Designing a minibinder against a glutaredoxin

The target is a glutaredoxin from Gammaproteobacteria.

Target sequence: MARKIKIYSTASCPRCDKSKQLLTKWGISYHEVRVDQSQKGLKEMMKRTNNARSVPQIFLGDDHIGGLDELTEAHMDGDLDGIS

Starting binder sequence: SRRIERIVDEVMDQLEDKIERVIEKKRRYGLSEEEFEEEATEAIAEVFEKVAKKYGLSEEEFKEVARLVMRGLRARFPGYGLAAIVYEYIYNR

Modelled complex:
């Protein structure tokens, strides 16, 4: 029942790093998919985002949040309330 | 509200010029992401401090203005991480 966060990321990605830091700070668990280490992960990200090529890409369950800016907006709007 | 909307417009007007200058500086001189973040943060803090003092914003009003400015900056300057910078400013002050 609990919706989970998935973040698609690469190494050497400051916005990915900041996104993960914020999620940790907020007490929200996430599953990381390193698309630079996984062709399956890259293909999954592209399929879910209509071929987006930038990281991070962040999902709450099936809902596409977006990148770092959208993550902070979602938090400010209360969209992440109750997620652990 | 019309008060919040007017204040947001003022903040956006002041930030637009400052942010455009930082973006041009990044483009022309190759600022790192960290250097861009530092300069954008300084501009954001300066404008918010001035406007908050000018209008005597309550904490609730300040947060509502900031929330709307985050949306405005992302719409106006997509891809620069400016909403996240405003967020960090609010959270850390």
């Amino acid at each position: 029942m609990a919706r989970k966060i998935k973040i698609y990321s690469t190494a050497s990605c400051p916005r990915c790093d900041k996104s993960k830091q914020l999620l940790t700070k907020w007490g929200i668990s996430y599953h990381e998919v390193r698309v630079d280490q996984s062709q399956k992960g890259l293909k999954e990200m592209m399929k879910r985002t209509n071929n987006a090529r930038s990281v991070p890409q962040i999902f709450l369950g099936d809902d596409h949040i977006g990148g770092l800016d959208e993550l902070t907006e979602a938090h400010m709007d209360g969209d992440l309330d109750g997620i652990s | 509200s019309r008060r919040i909307e007017r204040i947001v417009d003022e903040v956006m007007d002041q930030l637009e010029d400052k942010i455009e200058r930082v973006i041009e500086k990044k483009r022309r001189y190759g600022l790192s992401e960290e250097e861009f973040e530092e300069e954008a943060t300084e501009a954001i803090a300066e404008v918010f401090e001035k406007v908050a003092k000018k209008y005597g914003l309550s904490e609730e009003e300040f947060k509502e203005v900031a929330r709307l400015v985050m949306r405005g900056l992302r719409a106006r300057f997509p891809g620069y991480g400016l909403a996240a910078i405003v967020y960090e400013y609010i959270y850390n002050r």

All structures and binding outcomes here are computed predictions, and none has been checked by experiment.

The first mutant, Arg67Asn + Gly81His, is expected to be a much weaker binder than the starting design. Originally, the binder's Arg67 rests against target Met76, and its loop residue Gly81 grazes target Arg15 and Asp69. The mutant cannot be placed reliably on the target. A shorter side chain at 67 or a crowded loop could be responsible.

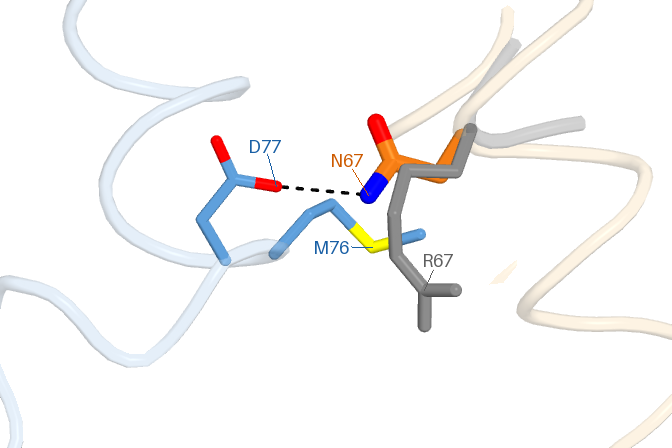
Arg67Asn near target Met76 and Asp77, with the old side chain in gray, the new one in orange and target residues in blue. The close-ups each come from a single predicted structure, whose polar contacts are dashed; only those that persist from model to model count as bonds in the text.

Leu82Tyr + Glu88Phe + Tyr91His, also made from the starting design, is predicted to impair binding severely. Binder Leu82 only brushes target Asp69, binder Glu88 skims target Lys18 and Leu22, and position 91 has no lasting contact. No dependable binding mode emerges for the mutant, so the contacts cannot explain the loss.

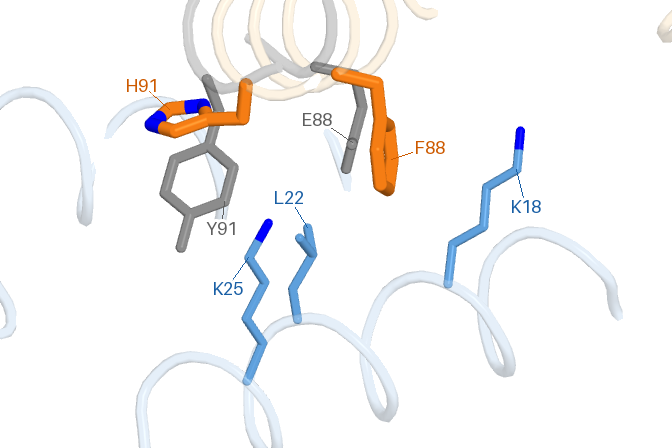
Glu88Phe and Tyr91His, with target Lys18, Leu22 and Lys25.

The calculation favors Glu34Asp + Ala52Lys + Tyr91Met, which becomes the current lead. Positions 34 and 52, in the binder's second helix, make no steady contact before or after. The new Met91 lightly touches target His75 and Met76, and binder Asn92 gains a hydrogen bond to target Lys25. A flexible, nonpolar methionine may suit this edge of the site, but no single substitution can take the credit.

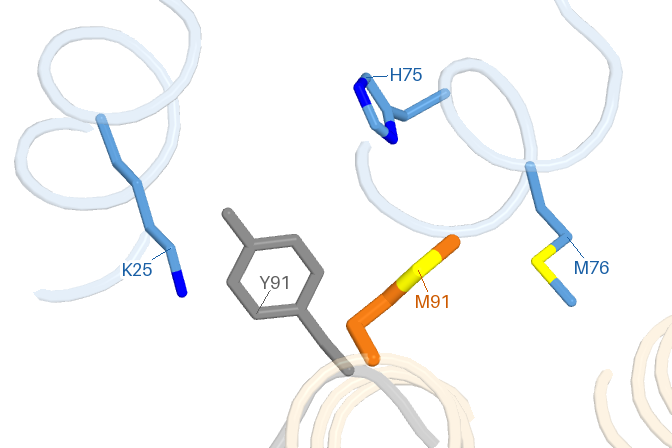
Tyr91Met, with target Lys25, His75 and Met76.

Adding Asn92Asp to the current lead is expected to reduce affinity sharply. The hydrogen bond to target Lys25 becomes a salt bridge, binder Glu33 pairs with target Arg15, and binder Leu82 gains a backbone hydrogen bond to target Asp69. These apparent gains do not account for the result, and Asn92 stays.

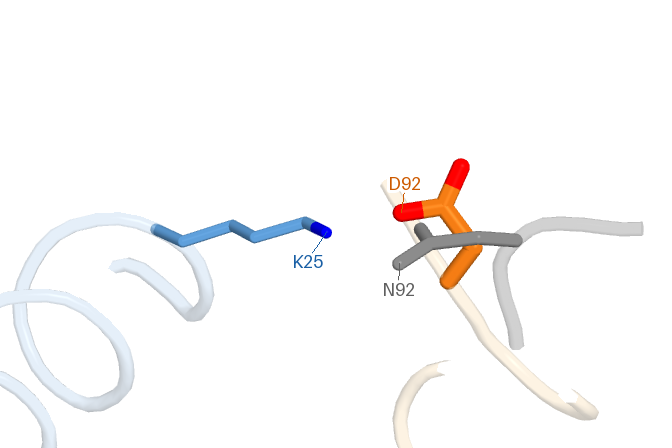
Asn92Asp beside target Lys25.

Gly72Ala + Tyr80Glu is predicted to stabilize the complex and is carried forward. Binder position 72 has no steady contact either way, and both residues at 80 merely graze target Arg15. Elsewhere, binder Glu33 forms a salt bridge with that arginine, and binder Ala83 settles against target Glu73. Alanine may firm up the third helix, or glutamate may complement the nearby positive charge, but the effects cannot be separated.

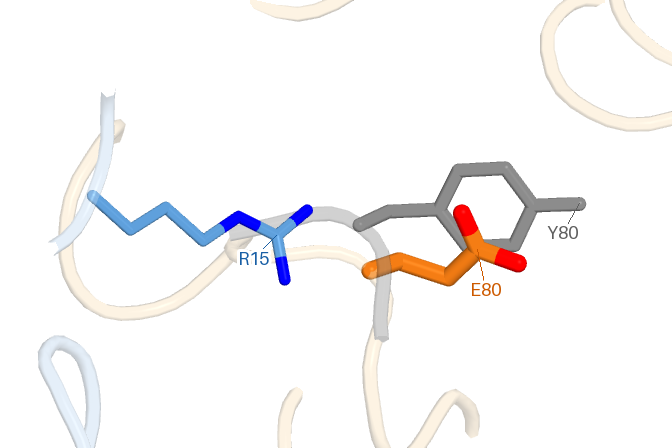
Tyr80Glu beside target Arg15.

With Ala83Lys, the design is expected to be a far weaker binder. Ala83, in the binder's fourth helix, makes a backbone hydrogen bond to target Asp69 and nestles against target Asp69 and Glu73. Lysine would match their charge, yet the mutant has no trustworthy docked structure. Its long side chain probably does not fit.

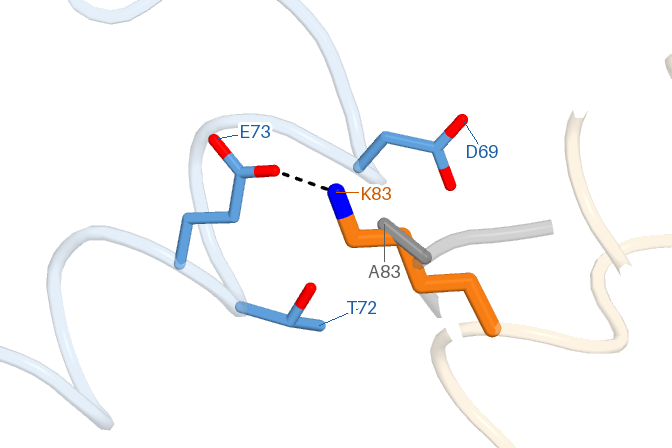
Ala83Lys, with target Asp69, Thr72 and Glu73.

One position along, Ala84Tyr is expected to enhance affinity, and it joins the current lead. Alanine packs only against target Leu68, whereas tyrosine also reaches target Lys18, Leu22 and Thr72 and keeps the backbone hydrogen bond to target Asp69. Binder Glu33 and Glu37 gain salt bridges to target Lys18 as well. The ring seems to cover a largely nonpolar patch that a methyl group leaves open.

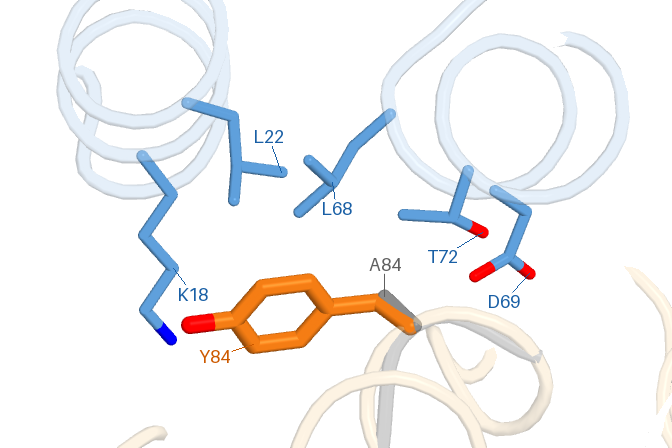
Ala84Tyr among target Lys18, Leu22, Leu68, Asp69 and Thr72.

Glu80Gln + Tyr87Leu is strongly disfavored by the calculation. Binder Tyr87 lies against target Trp26, Thr72, His75 and Met76, and hydrogen bonds to the tryptophan and histidine. Leucine keeps the packing but cannot make those bonds. Position 80 still skims target Arg15, while binder Glu33 loses its salt bridge to it. The missing tyrosine hydroxyl is a plausible cause, though Glu80Gln may contribute.

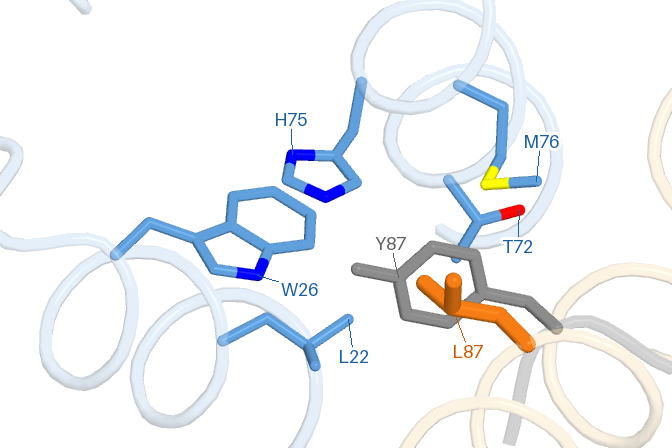
Tyr87Leu, with target Leu22, Trp26, Thr72, His75 and Met76.

At the same positions, Glu80Tyr + Tyr87Thr is predicted to destabilize the complex greatly. No reliable arrangement of the two proteins is found. The starting design docks with tyrosine at 80, so suspicion falls on binder Thr87, which is probably too short to replace the ring and its hydrogen bonds.

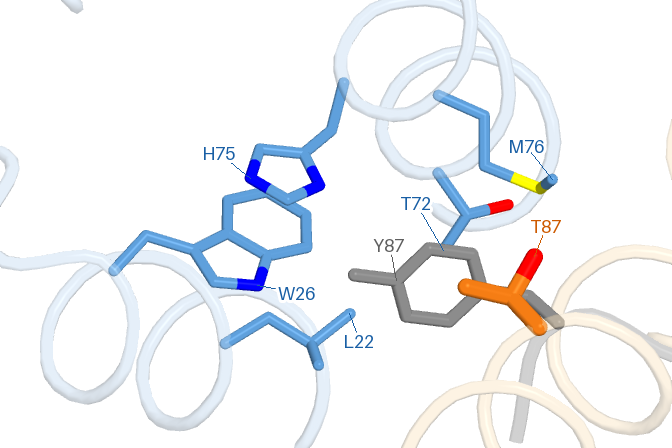
Tyr87Thr, with target Leu22, Trp26, Thr72, His75 and Met76.

Tyr84Arg is expected to make a much weaker binder. Arginine retains the backbone bond to target Asp69 and the packing against target Leu68 and Thr72, but lets go of target Lys18 and Leu22. Binder Glu33 also loses its contacts with target Pro14, Arg15 and Lys18. New contacts from binder Glu88 to target Lys18 and binder Met91 to target Met76 do not compensate. A positive charge likely sits poorly among leucines and beside a lysine.

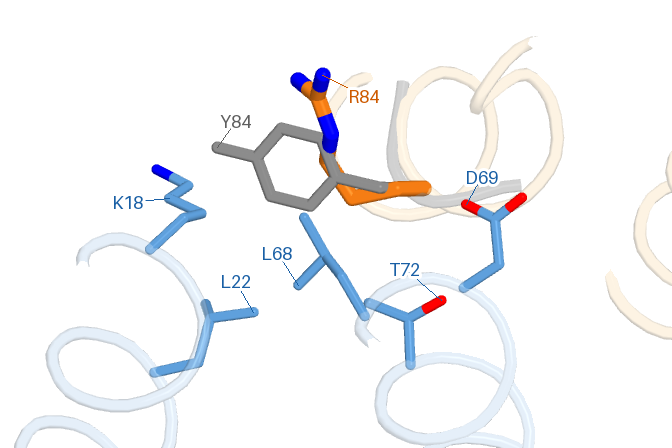
Tyr84Arg among target Lys18, Leu22, Leu68, Asp69 and Thr72.

The calculation heavily disfavors Leu82Arg + Glu88Ile. Both positions remain marginal, with 82 brushing target Asp69 and 88 brushing target Leu22. Binder Gly81 gains a backbone hydrogen bond to target Asp69, but binder Glu33 parts from target Pro14, Arg15 and Lys18. The harm may be indirect, perhaps because a more positive binder suits that basic patch less well.

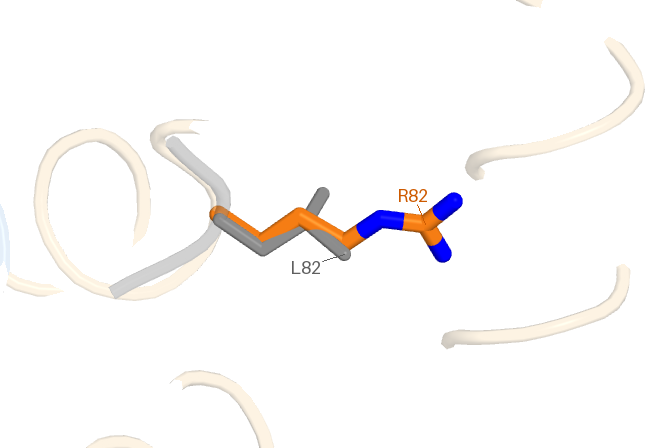
Leu82Arg, with no target residue close enough to be drawn.

Arg67Ile + Ala83Ile is predicted to impair binding by a wide margin. Position 67 still touches target Met76 but gives up the salt bridge to target Asp77 that it makes in the current lead. Binder Ile83 keeps alanine's contacts and adds target Thr72, while binder Met70 loses its hold on target Thr72 and Glu73. Either the lost charge pair or crowding of the methionine could be to blame.

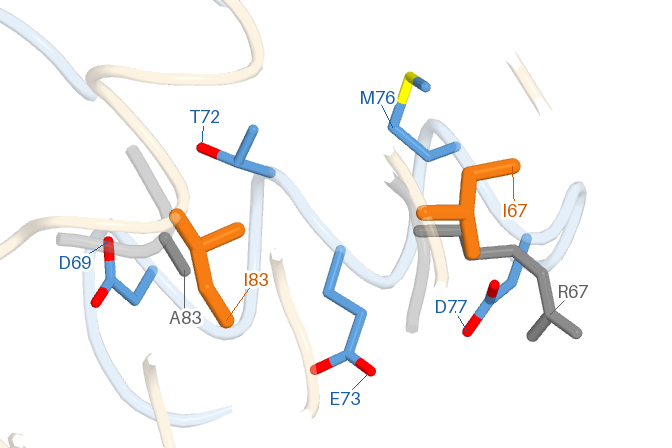
Ala83Ile and Arg67Ile, with target Asp69, Thr72, Glu73, Met76 and Asp77.

Arg74Tyr + Tyr87Thr is expected to reduce affinity drastically. In the current lead, binder Arg74 lies along target Asp69, Glu70 and Glu73, forming salt bridges with the glutamates. The mutant removes that charge along with the ring at 87 and, like the earlier Thr87 mutant, yields no credible bound structure.

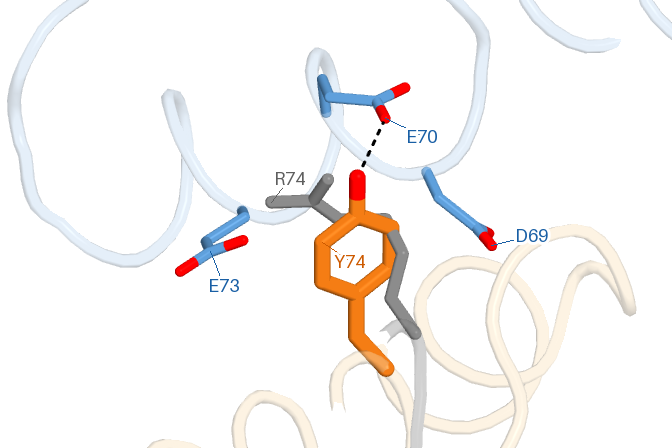
Arg74Tyr, with target Asp69, Glu70 and Glu73.

Tyr84Phe is predicted to leave binding about the same, so the current lead keeps its tyrosine. Phenylalanine covers the same target residues, Lys18, Leu22, Leu68 and Thr72, and preserves the backbone bond to target Asp69. This suggests that the ring does the work here and the hydroxyl adds little.

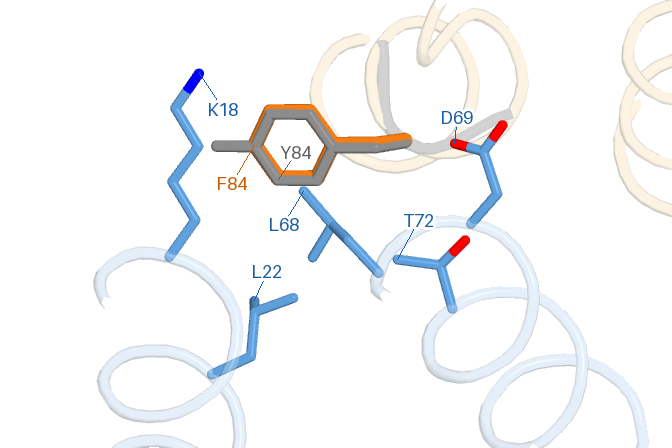
Tyr84Phe among target Lys18, Leu22, Leu68, Asp69 and Thr72.

The combination Arg67Tyr + Tyr84Phe is predicted to destabilize the complex severely. Binder Tyr67 still meets target Met76, but offers target Asp77 a hydrogen bond in place of a salt bridge. Binder Phe84 and Met70 slip off target Thr72, and binder Tyr87 loses its hydrogen bond to target His75. Since Tyr84Phe alone is neutral, replacing Arg67 is the likely cause.

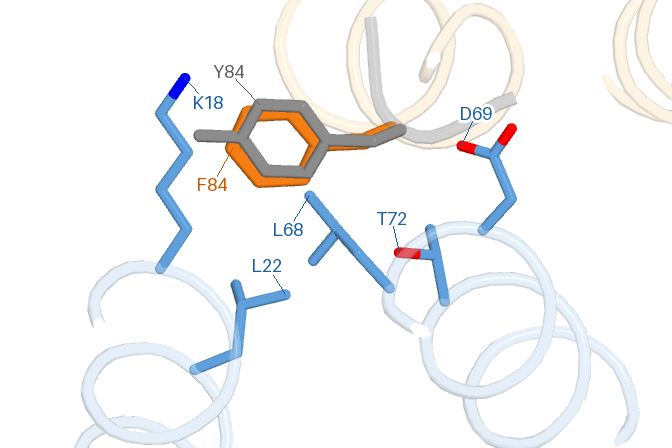
The Tyr84Phe substitution of this pair, with target Lys18, Leu22, Leu68, Asp69 and Thr72.

For Asp9Asn + Tyr29Glu + Tyr84Phe, the expected affinity is essentially unchanged, and the current lead stands. Positions 9 and 29, in the binder's first helix, have no persistent contact with the target in either form. Phenylalanine again reproduces tyrosine's contacts. Binder Glu33 stops packing against target Pro14, apparently at little cost.

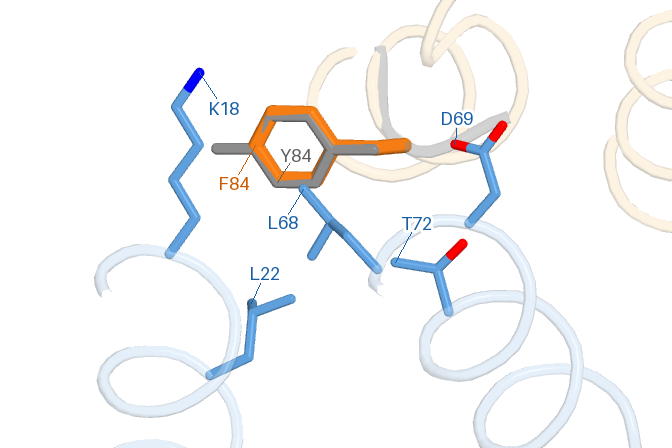
Tyr84Phe in the triple mutant, with target Lys18, Leu22, Leu68, Asp69 and Thr72.

On its own, Arg74Tyr is expected to give a weaker binder, though the drop is smaller than with Tyr87Thr alongside. Tyrosine still lies against target Asp69, Glu70 and Glu73, but the salt bridges give way to a hydrogen bond with Glu70 alone. Binder Gly81 gains a backbone bond to target Asp69. Tyrosine may satisfy this acidic cluster less completely than arginine.

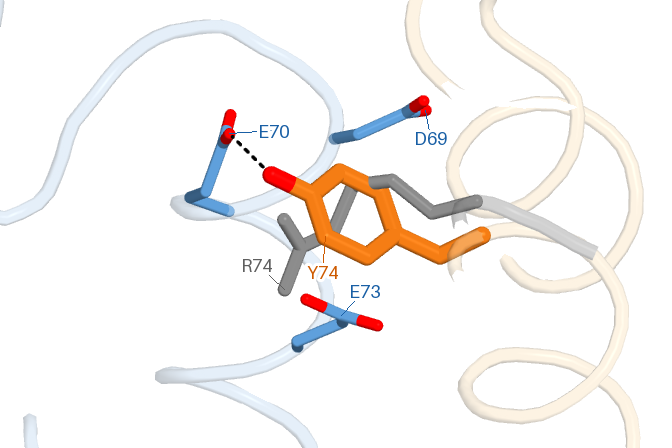
Arg74Tyr alone, with target Asp69, Glu70 and Glu73.

Tyr87Ile is strongly disfavored by the calculation. The mutant has no convincing position on the target, so its contacts cannot be read. Like leucine and threonine, isoleucine lacks the ring that holds a hydroxyl out to target Trp26 and His75, and this time no other substitution shares the blame.

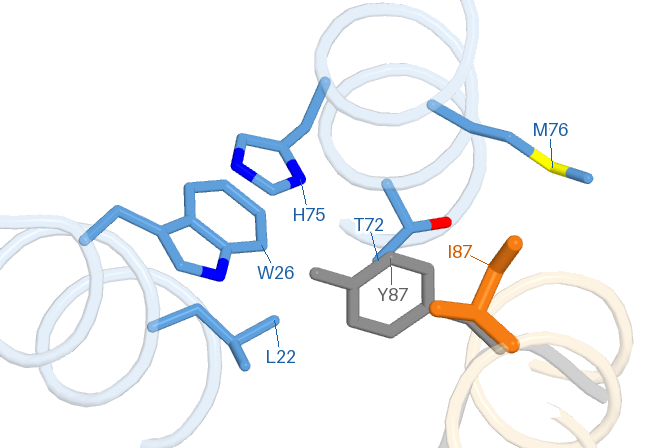
Tyr87Ile, with target Leu22, Trp26, Thr72, His75 and Met76.

The calculation neither favors nor disfavors Arg74His, and arginine is retained. Histidine packs against the same target residues and hydrogen bonds to both target Glu70 and Glu73. The backbone bond from binder Gly81 to target Asp69 appears here too, so it does not explain the difference from tyrosine. Engaging both glutamates may matter more than carrying a full positive charge.

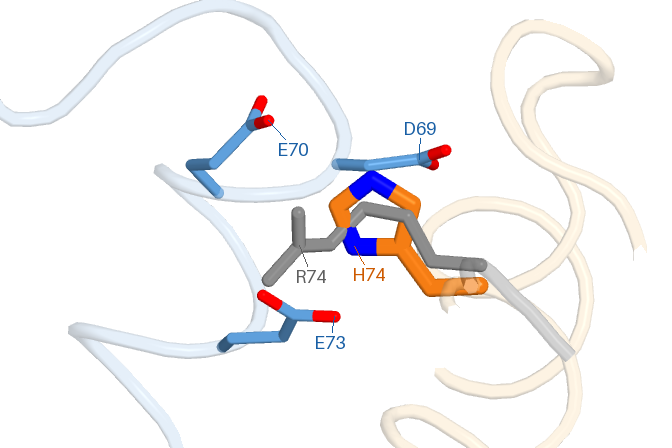
Arg74His, with target Asp69, Glu70 and Glu73.

The best design overall carries Glu34Asp + Ala52Lys + Gly72Ala + Tyr80Glu + Ala84Tyr + Tyr91Met. It is expected to be a much stronger binder than the starting design, and its interface is modelled with confidence.

Final binder sequence: SRRIERIVDEVMDQLEDKIERVIEKKRRYGLSEDEFEEEATEAIAEVFEKVKKKYGLSEEEFKEVARLVMRALRARFPGEGLAYIVYEYIMNR

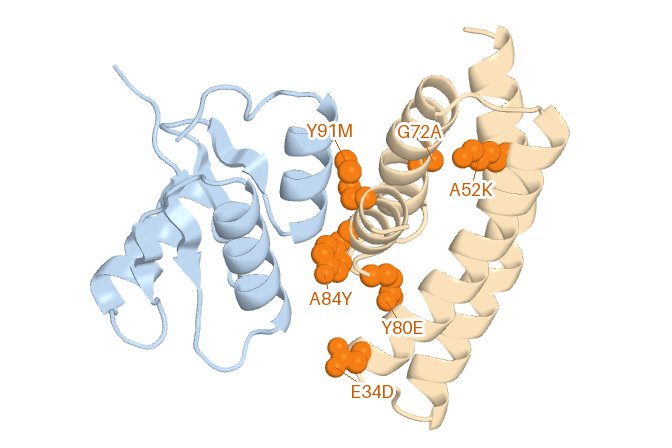
The whole final complex, with the target in pale blue, the binder in pale orange and side chains that differ from the start as orange spheres.

Against this target, the predictions favor aromatic anchors on the binder's fourth helix. Position 84 does best with tyrosine or phenylalanine spread over target Lys18, Leu22, Leu68 and Thr72. Position 87 calls for tyrosine, which combines packing with hydrogen bonds to target Trp26 and His75. Beside them, a small alanine is preferred at 83, where the backbone, like that of 84, bonds to target Asp69.

Around these anchors, the predictions favor polar side chains matched to the target's charges. On the binder's third helix, Arg67 and Arg71 pair with target Asp77, Met70 lies across target Thr72, Glu73 and Met76, and arginine or histidine at 74 engages target Glu70 and Glu73. On the basic side, binder Glu33 pairs with target Arg15 and Lys18, binder Glu37 joins it at the lysine, and binder Gly79 makes a backbone bond to the arginine. Positions 33, 37, 70, 71 and 79 are never varied, so their roles rest on modelled contacts alone.

The calculation disfavors lysine at 83, arginine at 84, tyrosine at 74, aspartate at 92, and every tested mutant that replaces binder Arg67 or Tyr87 or changes Leu82 and Glu88 together. Lightly contacting positions are therefore not always free to change, and an added salt bridge does not guarantee better predicted binding.